The target is a DUF5063 domain-containing protein from Metabacillus.

Target sequence: MKAGYLEKMYVKEAEAFLNKASEYCHLIENFSVFSESDKVINLLKTISSLYAAALTLPESNLAEEEITALDFALPDINLGDMANYWALFDPYTYEEPVACSLNDDLQDIYRDVKEGILLFQNYRKSEATWHWKFTFESHWGQHALQAMRVLHGAVGAER

Starting minibinder: ETARQIEKFFKRFARYSRRRRRRRNRFDDDDGSRDADDFRSRSGRYYFLRFLVIFLRFILKLLLR

Here is the predicted structure of the unmutated complex.
């Protein structure tokens, strides 16, 4: 396989994820603009699309280790009473539920995803892709699943 | 070679872990005290196990090259 061909396939899949990542981050950055009912359905649509796109992220090599700490503001998110819930993290082990926050879930996803966007915009596409896949599998993927579970229930209550 | 790739992996993980810990400082959330959340809580154990799975997969790829 020629290196140029692999890089083009790699870039295409990463750009597909970038589109969904940008949609999610835009929604979070402008969260206060939406009505409460629009917030729930838009979050559910956007997080599910982001999760699906993450499943197709390609493998990427760790070519260089010069990732500078990225500082950016985390958007203020307040979903009121619906934010607090209980969850089991390992579905195969009986444990008492853990207190969780939908506000924290949304911020944790945003932080991980936004870091990759900033890397991508600085022409570090390989590192962005590795970062997205690594944090998806180790961290924000779980937050996304928990958030969708709670949002799904809230959509039903809104009728 | 292999050792360098492993070093890069741990540097990325260490930086990510420090960032996450700084955001979720348990002592700052301790209005109700450090009551039930003994030793990194059940959520922390879950995320650590996910790291181990990812690390083992990374190691396997290096060995199978």
């Amino acid at each position: 396989m020629k290196a140029g061909y692999l890089e083009k396939m790699y870039v295409k899949e990463a750009e597909a994820f970038l589109n969904k990542a940008s949609e999610y981050c835009h929604l979070i950055e402008n969260f206060s603009v939406f009505s409460e009912s629009d917030k729930v359905i838009n979050l559910l649509k956007t997080i599910s699309s982001l999760y699906a796109a993450a499943l197709t992220l390609p493998e990427s090599n760790l070519a260089e280790e010069e990732i500078t700490a990225l500082d950016f503001a985390l958007p203020d998110i307040n979903l009121g009473d619906m934010a607090n819930y209980w969850a089991l993290f390992d579905p195969y082990t009986y444990e008492e539920p853990v207190a969780c926050s939908l506000n924290d879930d949304l911020q944790d996803i945003y932080r991980d995803v936004k870091e990759g966007i900033l890397l991508f915009q600085n022409y570090r596409k390989s590192e962005a892709t590795w970062h997205w896949k690594f944090t998806f599998e180790s961290h924000w993927g779980q937050h996304a699943l928990q958030a969708m579970r709670v949002l799904h229930g809230a959509v039903g209550a809104e009728r | 070679e292999t050792a360098r790739q492993i070093e890069k992996f741990f540097k990325r993980f260490a930086r990510y872990s420090r960032r996450r810990r700084r955001r979720r400082n348990r002592f700052d959330d301790d209005d109700g005290s450090r009551d039930a959340d003994d030793f990194r809580s059940r959520s922390g154990r879950y995320y650590f196990l996910r790291f181990l799975v990812i690390f083992l997969r990374f190691i396997l790829k290096l060995l199978l090259r």

All structures and binding changes described here are computed predictions, not measurements.

For binding to the target, R19Q+Y46N is predicted to be detrimental. In the starting design, the first reference, binder R19 forms a salt bridge with target E115, while binder Y46 packs against target F89 and hydrogen-bonds to Q142. The candidate cannot be placed reliably, so the responsible substitution is unclear.

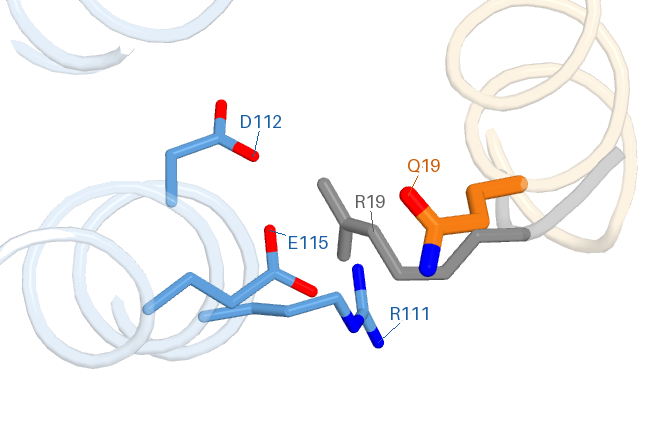
R19Q near target R111, D112 and E115, with the old side chain gray, the new one orange and target residues blue. The close-ups each come from a single predicted structure, whose polar contacts are dashed; the text follows the consensus of the predictions, so the two can differ.

With R20L+R26E+F27R, predicted affinity improves. Binder L20 keeps the arginine's contact with target H139, and E26, like its predecessor, has no stable partner. R27 adds a salt bridge to target D104 where phenylalanine made no lasting contact, plausibly because positive charge suits this acidic patch. The candidate becomes the reference.

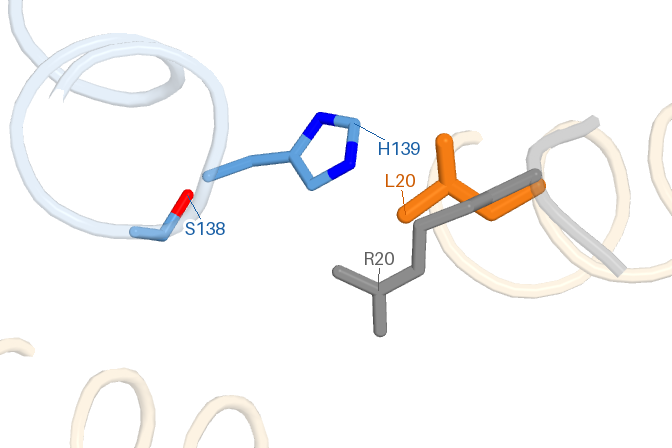
R20L near target S138 and H139.

Here Y16F+R19Q+R50V lowers predicted binding. The substitutions remove the groups that hydrogen-bond to target D112 and H139 (binder Y16), pair with target D112 and E115 (R19), and bond to the backbone of target E137 (R50). No dependable pose emerges to separate these losses.

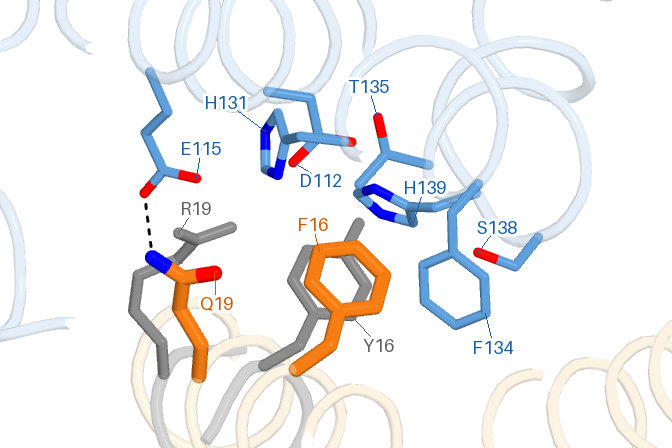
Y16F and R19Q near target D112, E115, F134 and H139.

In the R19D+R27D+Y46R variant, the modelled interaction is greatly weakened, and the binder's position is uncertain. Aspartates replace arginines that paired with target D112, E115 and D104, probably turning attraction into repulsion. Binder position 46 also loses the ring that lay against target F89.

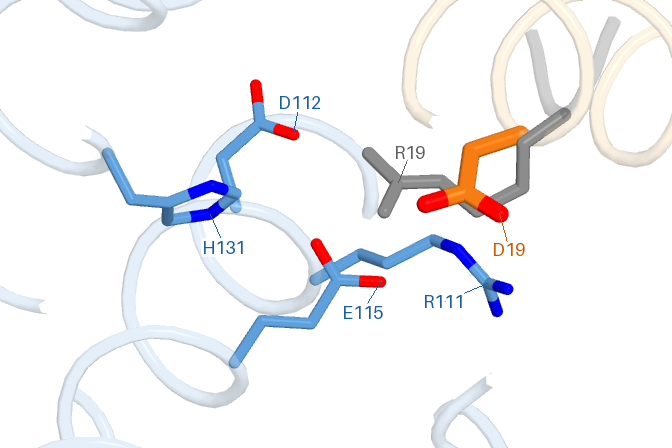
R19D, laid onto the earlier pose, near target R111, D112 and E115.

The Y46N+I54V variant is expected to bind far more weakly than the reference. Both side chains shrink: binder Y46 had covered target F89, D90 and Q142, and I54 had touched target F134, E137 and S138. Without a credible pose, the new contacts are unknown.

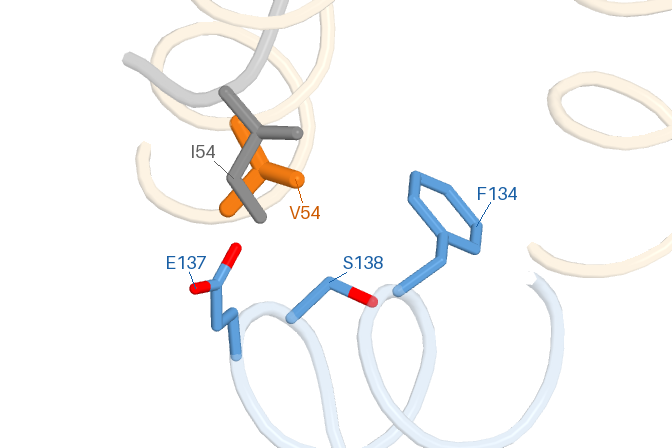
I54V near target F134, E137 and S138.

F51L+I54V is predicted to be highly beneficial. Binder L51 keeps the contact with target F134 and adds S138, while V54 retains the isoleucine's partners. Binder R12 also gains a hydrogen bond to the backbone of target E65. Smaller hydrophobic side chains may seat the second helix better, and valine at 54 now seems an unlikely sole cause of the preceding loss. This becomes the reference.

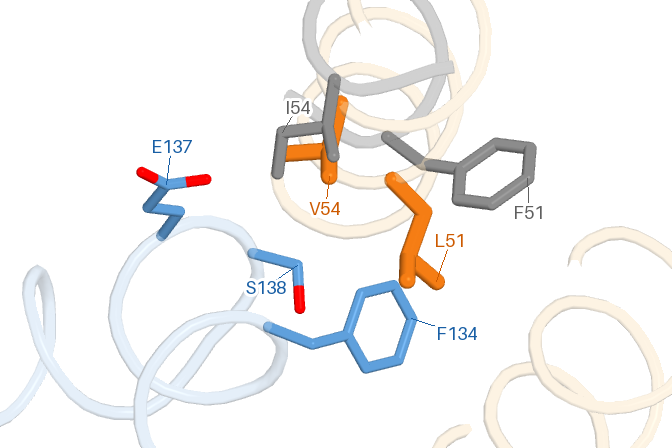
F51L and I54V near target F134, E137 and S138.

With R4K+K8Y+Y16W+R27L, predicted affinity worsens sharply, and no reliable pose is found. In the reference, binder R4 and K8 pair with target E64, and R27 with target D104 and D108; only position 4 stays charged. Tryptophan also adds bulk where binder Y16 lay against target F134 and H139. Any of these could contribute.

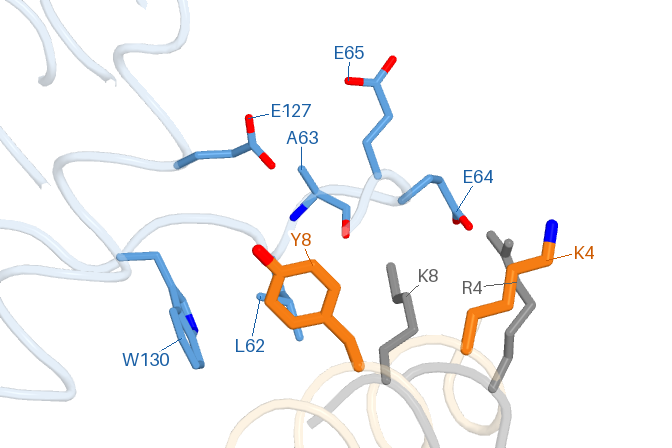
R4K and K8Y, laid onto the earlier pose, near target L62, E64 and W130.

Here Y46N+Y47D greatly lowers predicted binding. Both binder tyrosines packed against target F89 and Q142, with Y47 also reaching H139 and H143. Short polar side chains probably cannot cover that surface, although the candidate's pose is too uncertain to confirm this.

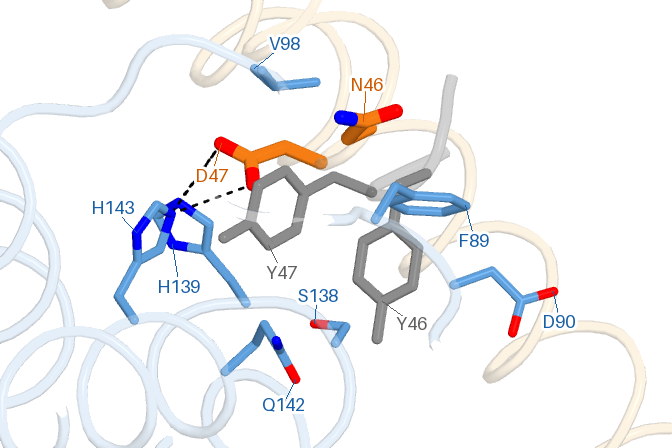
Y46N and Y47D near target F89, H139, Q142 and H143.

In the R4Y+F39E+R42L variant, the computed interaction is weakened. Binder Y4 exchanges a salt bridge with target E64 for a hydrogen bond and packing, and position 39 has no stable contact before or after. L42 still touches target E95 and V98 but loses the arginine's hydrogen bonds to the E96 and P97 backbone, a plausible cost.

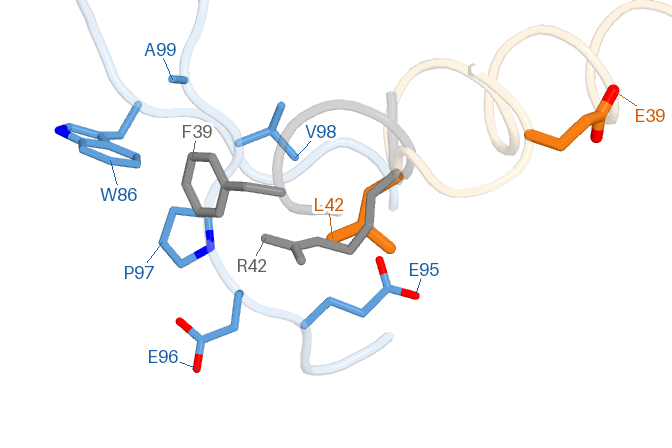
F39E and R42L near target W86, E96, P97 and V98.

The K11R+R19Q variant is expected to bind more strongly than the reference, which it replaces. Binder R11 hydrogen-bonds to the backbone of target E64, where lysine had no steady partner. Q19 only grazes target D112 and E115, giving up salt bridges but also removing a positive charge beside target R111. The R19 salt bridges therefore appear dispensable in this setting.

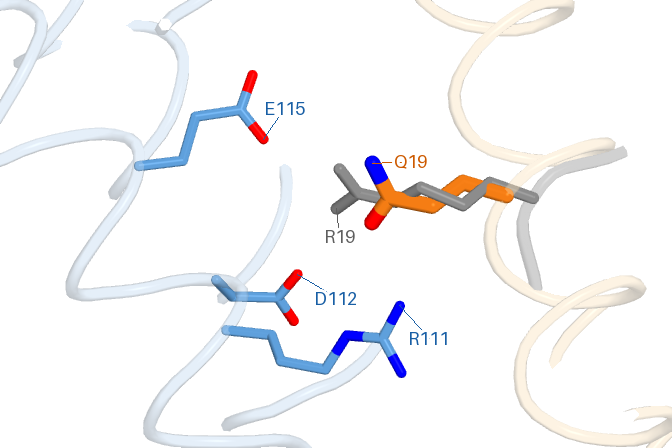
R19Q near target R111, D112 and E115.

R27I+R42L+V54I is predicted to be strongly detrimental. Binder I27 touches target D104 but loses the salt bridges to D104 and D108, and L42 again forfeits the backbone hydrogen bonds to target E96 and P97. I54 has the same partners as valine, so the contacts point more toward the lost arginines.

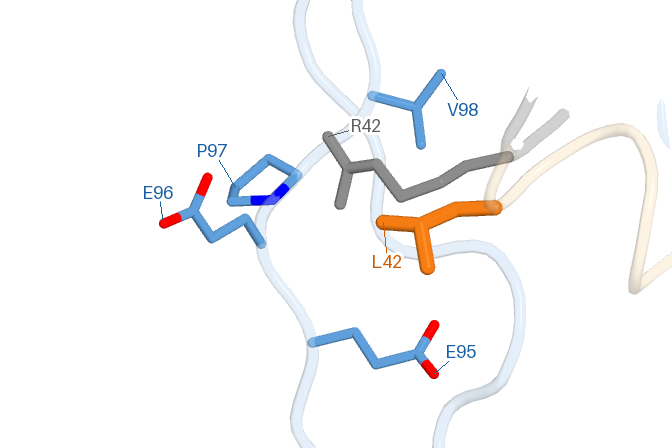
R42L near target E95, E96, P97 and V98.

With R4A+Y16F, predicted affinity is roughly maintained, and the reference stays. Binder A4 loses the salt bridge to target E64. F16 gives up the hydroxyl's hydrogen bonds but still packs against target D112, F134, T135 and H139. Neither the R4 charge nor the Y16 hydroxyl seems essential here.

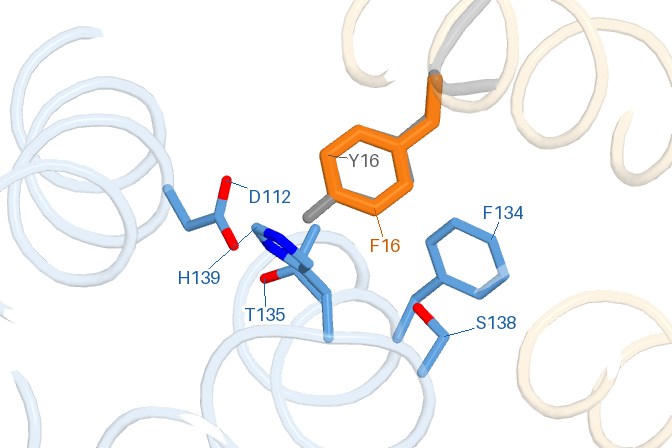
Y16F near target D112, F134, T135 and H139.

Here R27D+Y46N+Y47D lowers predicted binding. Binder D27 puts negative charge beside target D104, in place of a salt bridge. N46 retains target F89 and D47 retains target H139, but both lose Q142, and D47 also loses F89 and H143. Repulsion and reduced packing probably both contribute.

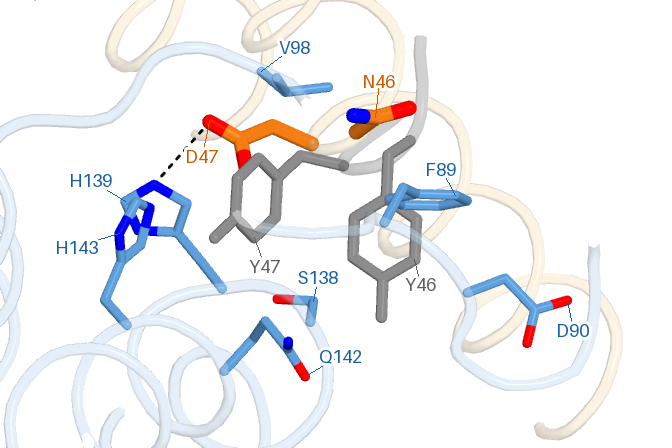
Y46N and Y47D near target F89, H139, Q142 and H143.

In the R4S+E26Q+R27Y variant, the modelled interaction is weakened. Binder S4 loses target E64, and Q26 turns a salt bridge with target R111 into a hydrogen bond. Y27 packs against target D104 and D108 and hydrogen-bonds to the latter, but cannot pair with their charges. Since losing R4 was tolerated earlier, positions 26 and 27 are the likelier causes.

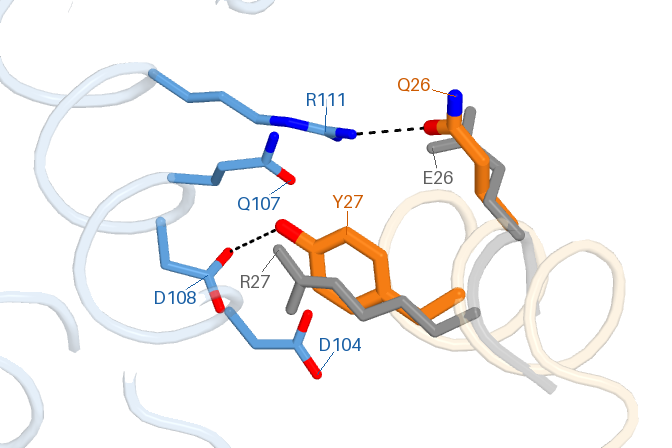
E26Q and R27Y near target D104, D108 and R111.

The R4A+K8P+Y46N+Y47D variant is expected to bind more weakly than the reference. Binder positions 4 and 8 lose their salt bridges to target E64. P8 still touches target L62 but no longer bonds to its backbone, and proline may distort the first helix. N46 and D47 again lose target Q142, keeping only F89 and H139, respectively.

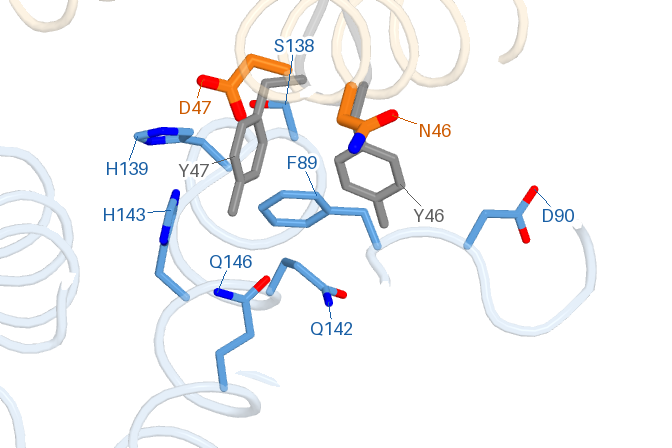
Y46N and Y47D near target F89, H139, Q142 and H143.

R12L+R15T+R42K+V54N is predicted to be highly detrimental, and the binder shifts. Binder R12 had packed against target L62 and W130 and paired with E127, whereas L12 lies against F134 and T135. T15 loses the salt bridges to target E66 and E115, K42 scarcely reaches target E96 and V98, and N54 loses target F134 while bonding to the E137 backbone. Removing several anchors together may explain the displacement.

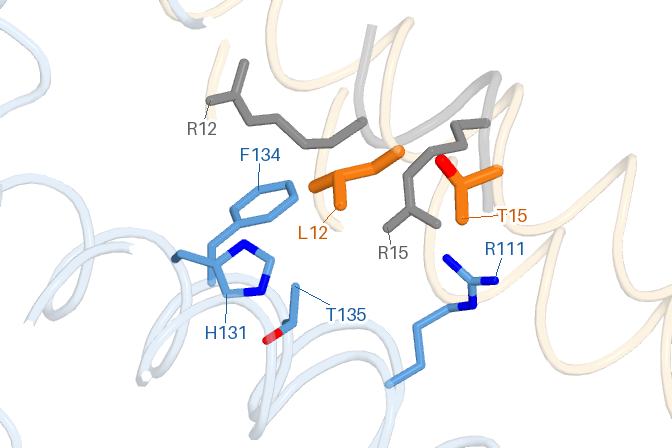
R12L and R15T near target R111, F134 and T135, with the old binder laid onto the new pose.

With Y16L+E26N+F39Y, predicted affinity worsens greatly. Binder L16 keeps only target F134, losing D112, T135 and H139. N26 loses the salt bridge to target R111, and Y39 retains target A99 but loses W86 and V98. Because phenylalanine preserved the packing at 16, the missing ring may be part of the cause.

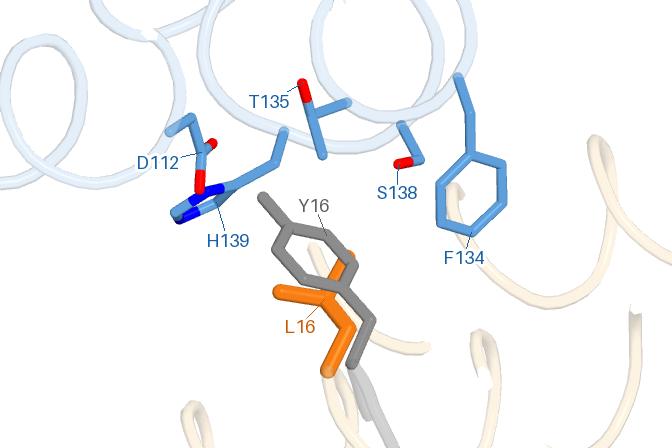
Y16L near target D112, F134, T135 and H139.

Here Y16F+F39A+S43T+F58L raises predicted binding. Binder F16 keeps the tyrosine's packing without its hydrogen bonds, T43 touches target F89 as serine did, and A39 gives up most of its contact with target W86, V98 and A99. L58 reaches target F134, which F58 did not steadily touch. That added packing may help, although no substitution is isolated.

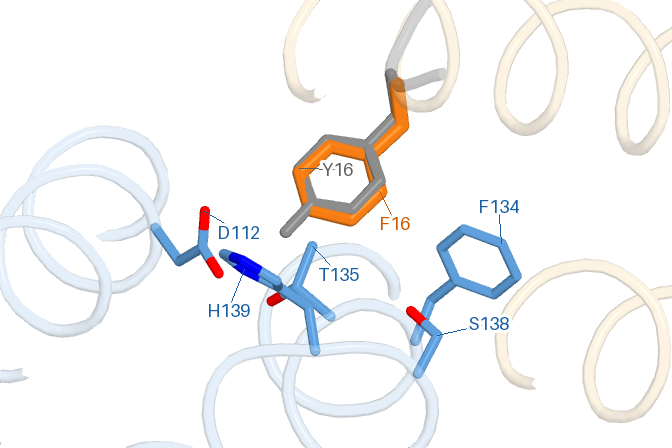
Y16F near target D112, F134, T135 and H139.

This candidate is the best overall, with a confidently modelled interface and much stronger predicted binding than the starting design. It carries K11R+Y16F+R19Q+R20L+R26E+F27R+F39A+S43T+F51L+I54V+F58L.

Final minibinder: ETARQIEKFFRRFARFSRQLRRRRNERDDDDGSRDADDARSRTGRYYFLRLLVVFLRLILKLLLR

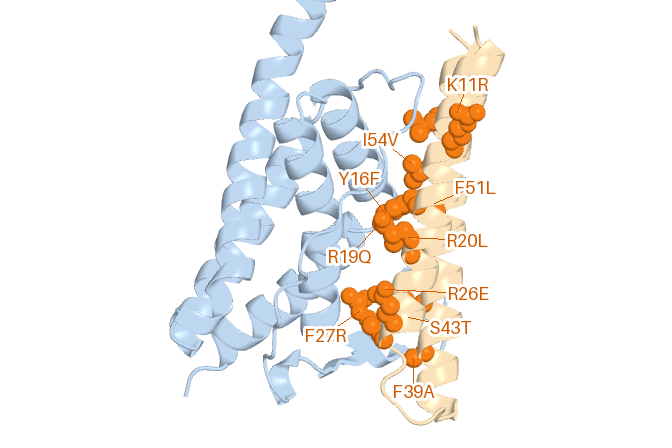
The final complex, with the target pale blue, the binder pale orange and side chains that differ from the start as orange spheres.

The predictions favor a hydrophobic center around target F134, with binder F13, an aromatic ring at 16 (phenylalanine or tyrosine) and aliphatic L51, V54 and L58. Beside it, they favor tyrosines at binder positions 46 and 47, covering target F89, H139, Q142 and H143.

Around this center, the favored charges complement the target. Binder K8, R12 and R15 meet target E64, E127, E66 and E115; binder R27 meets target D104 and D108; and binder E26 meets target R111. Arginine at binder position 42 supplies hydrogen bonds to the target backbone that neither leucine nor lysine reproduces. Binder R4, R19 and F39 appear replaceable.

The predictions disfavor acidic or neutral replacements for R27, short polar side chains at 46 and 47, leucine at 16, and loss of R12 or R42. Because every candidate combines substitutions, these preferences are inferences rather than isolated effects.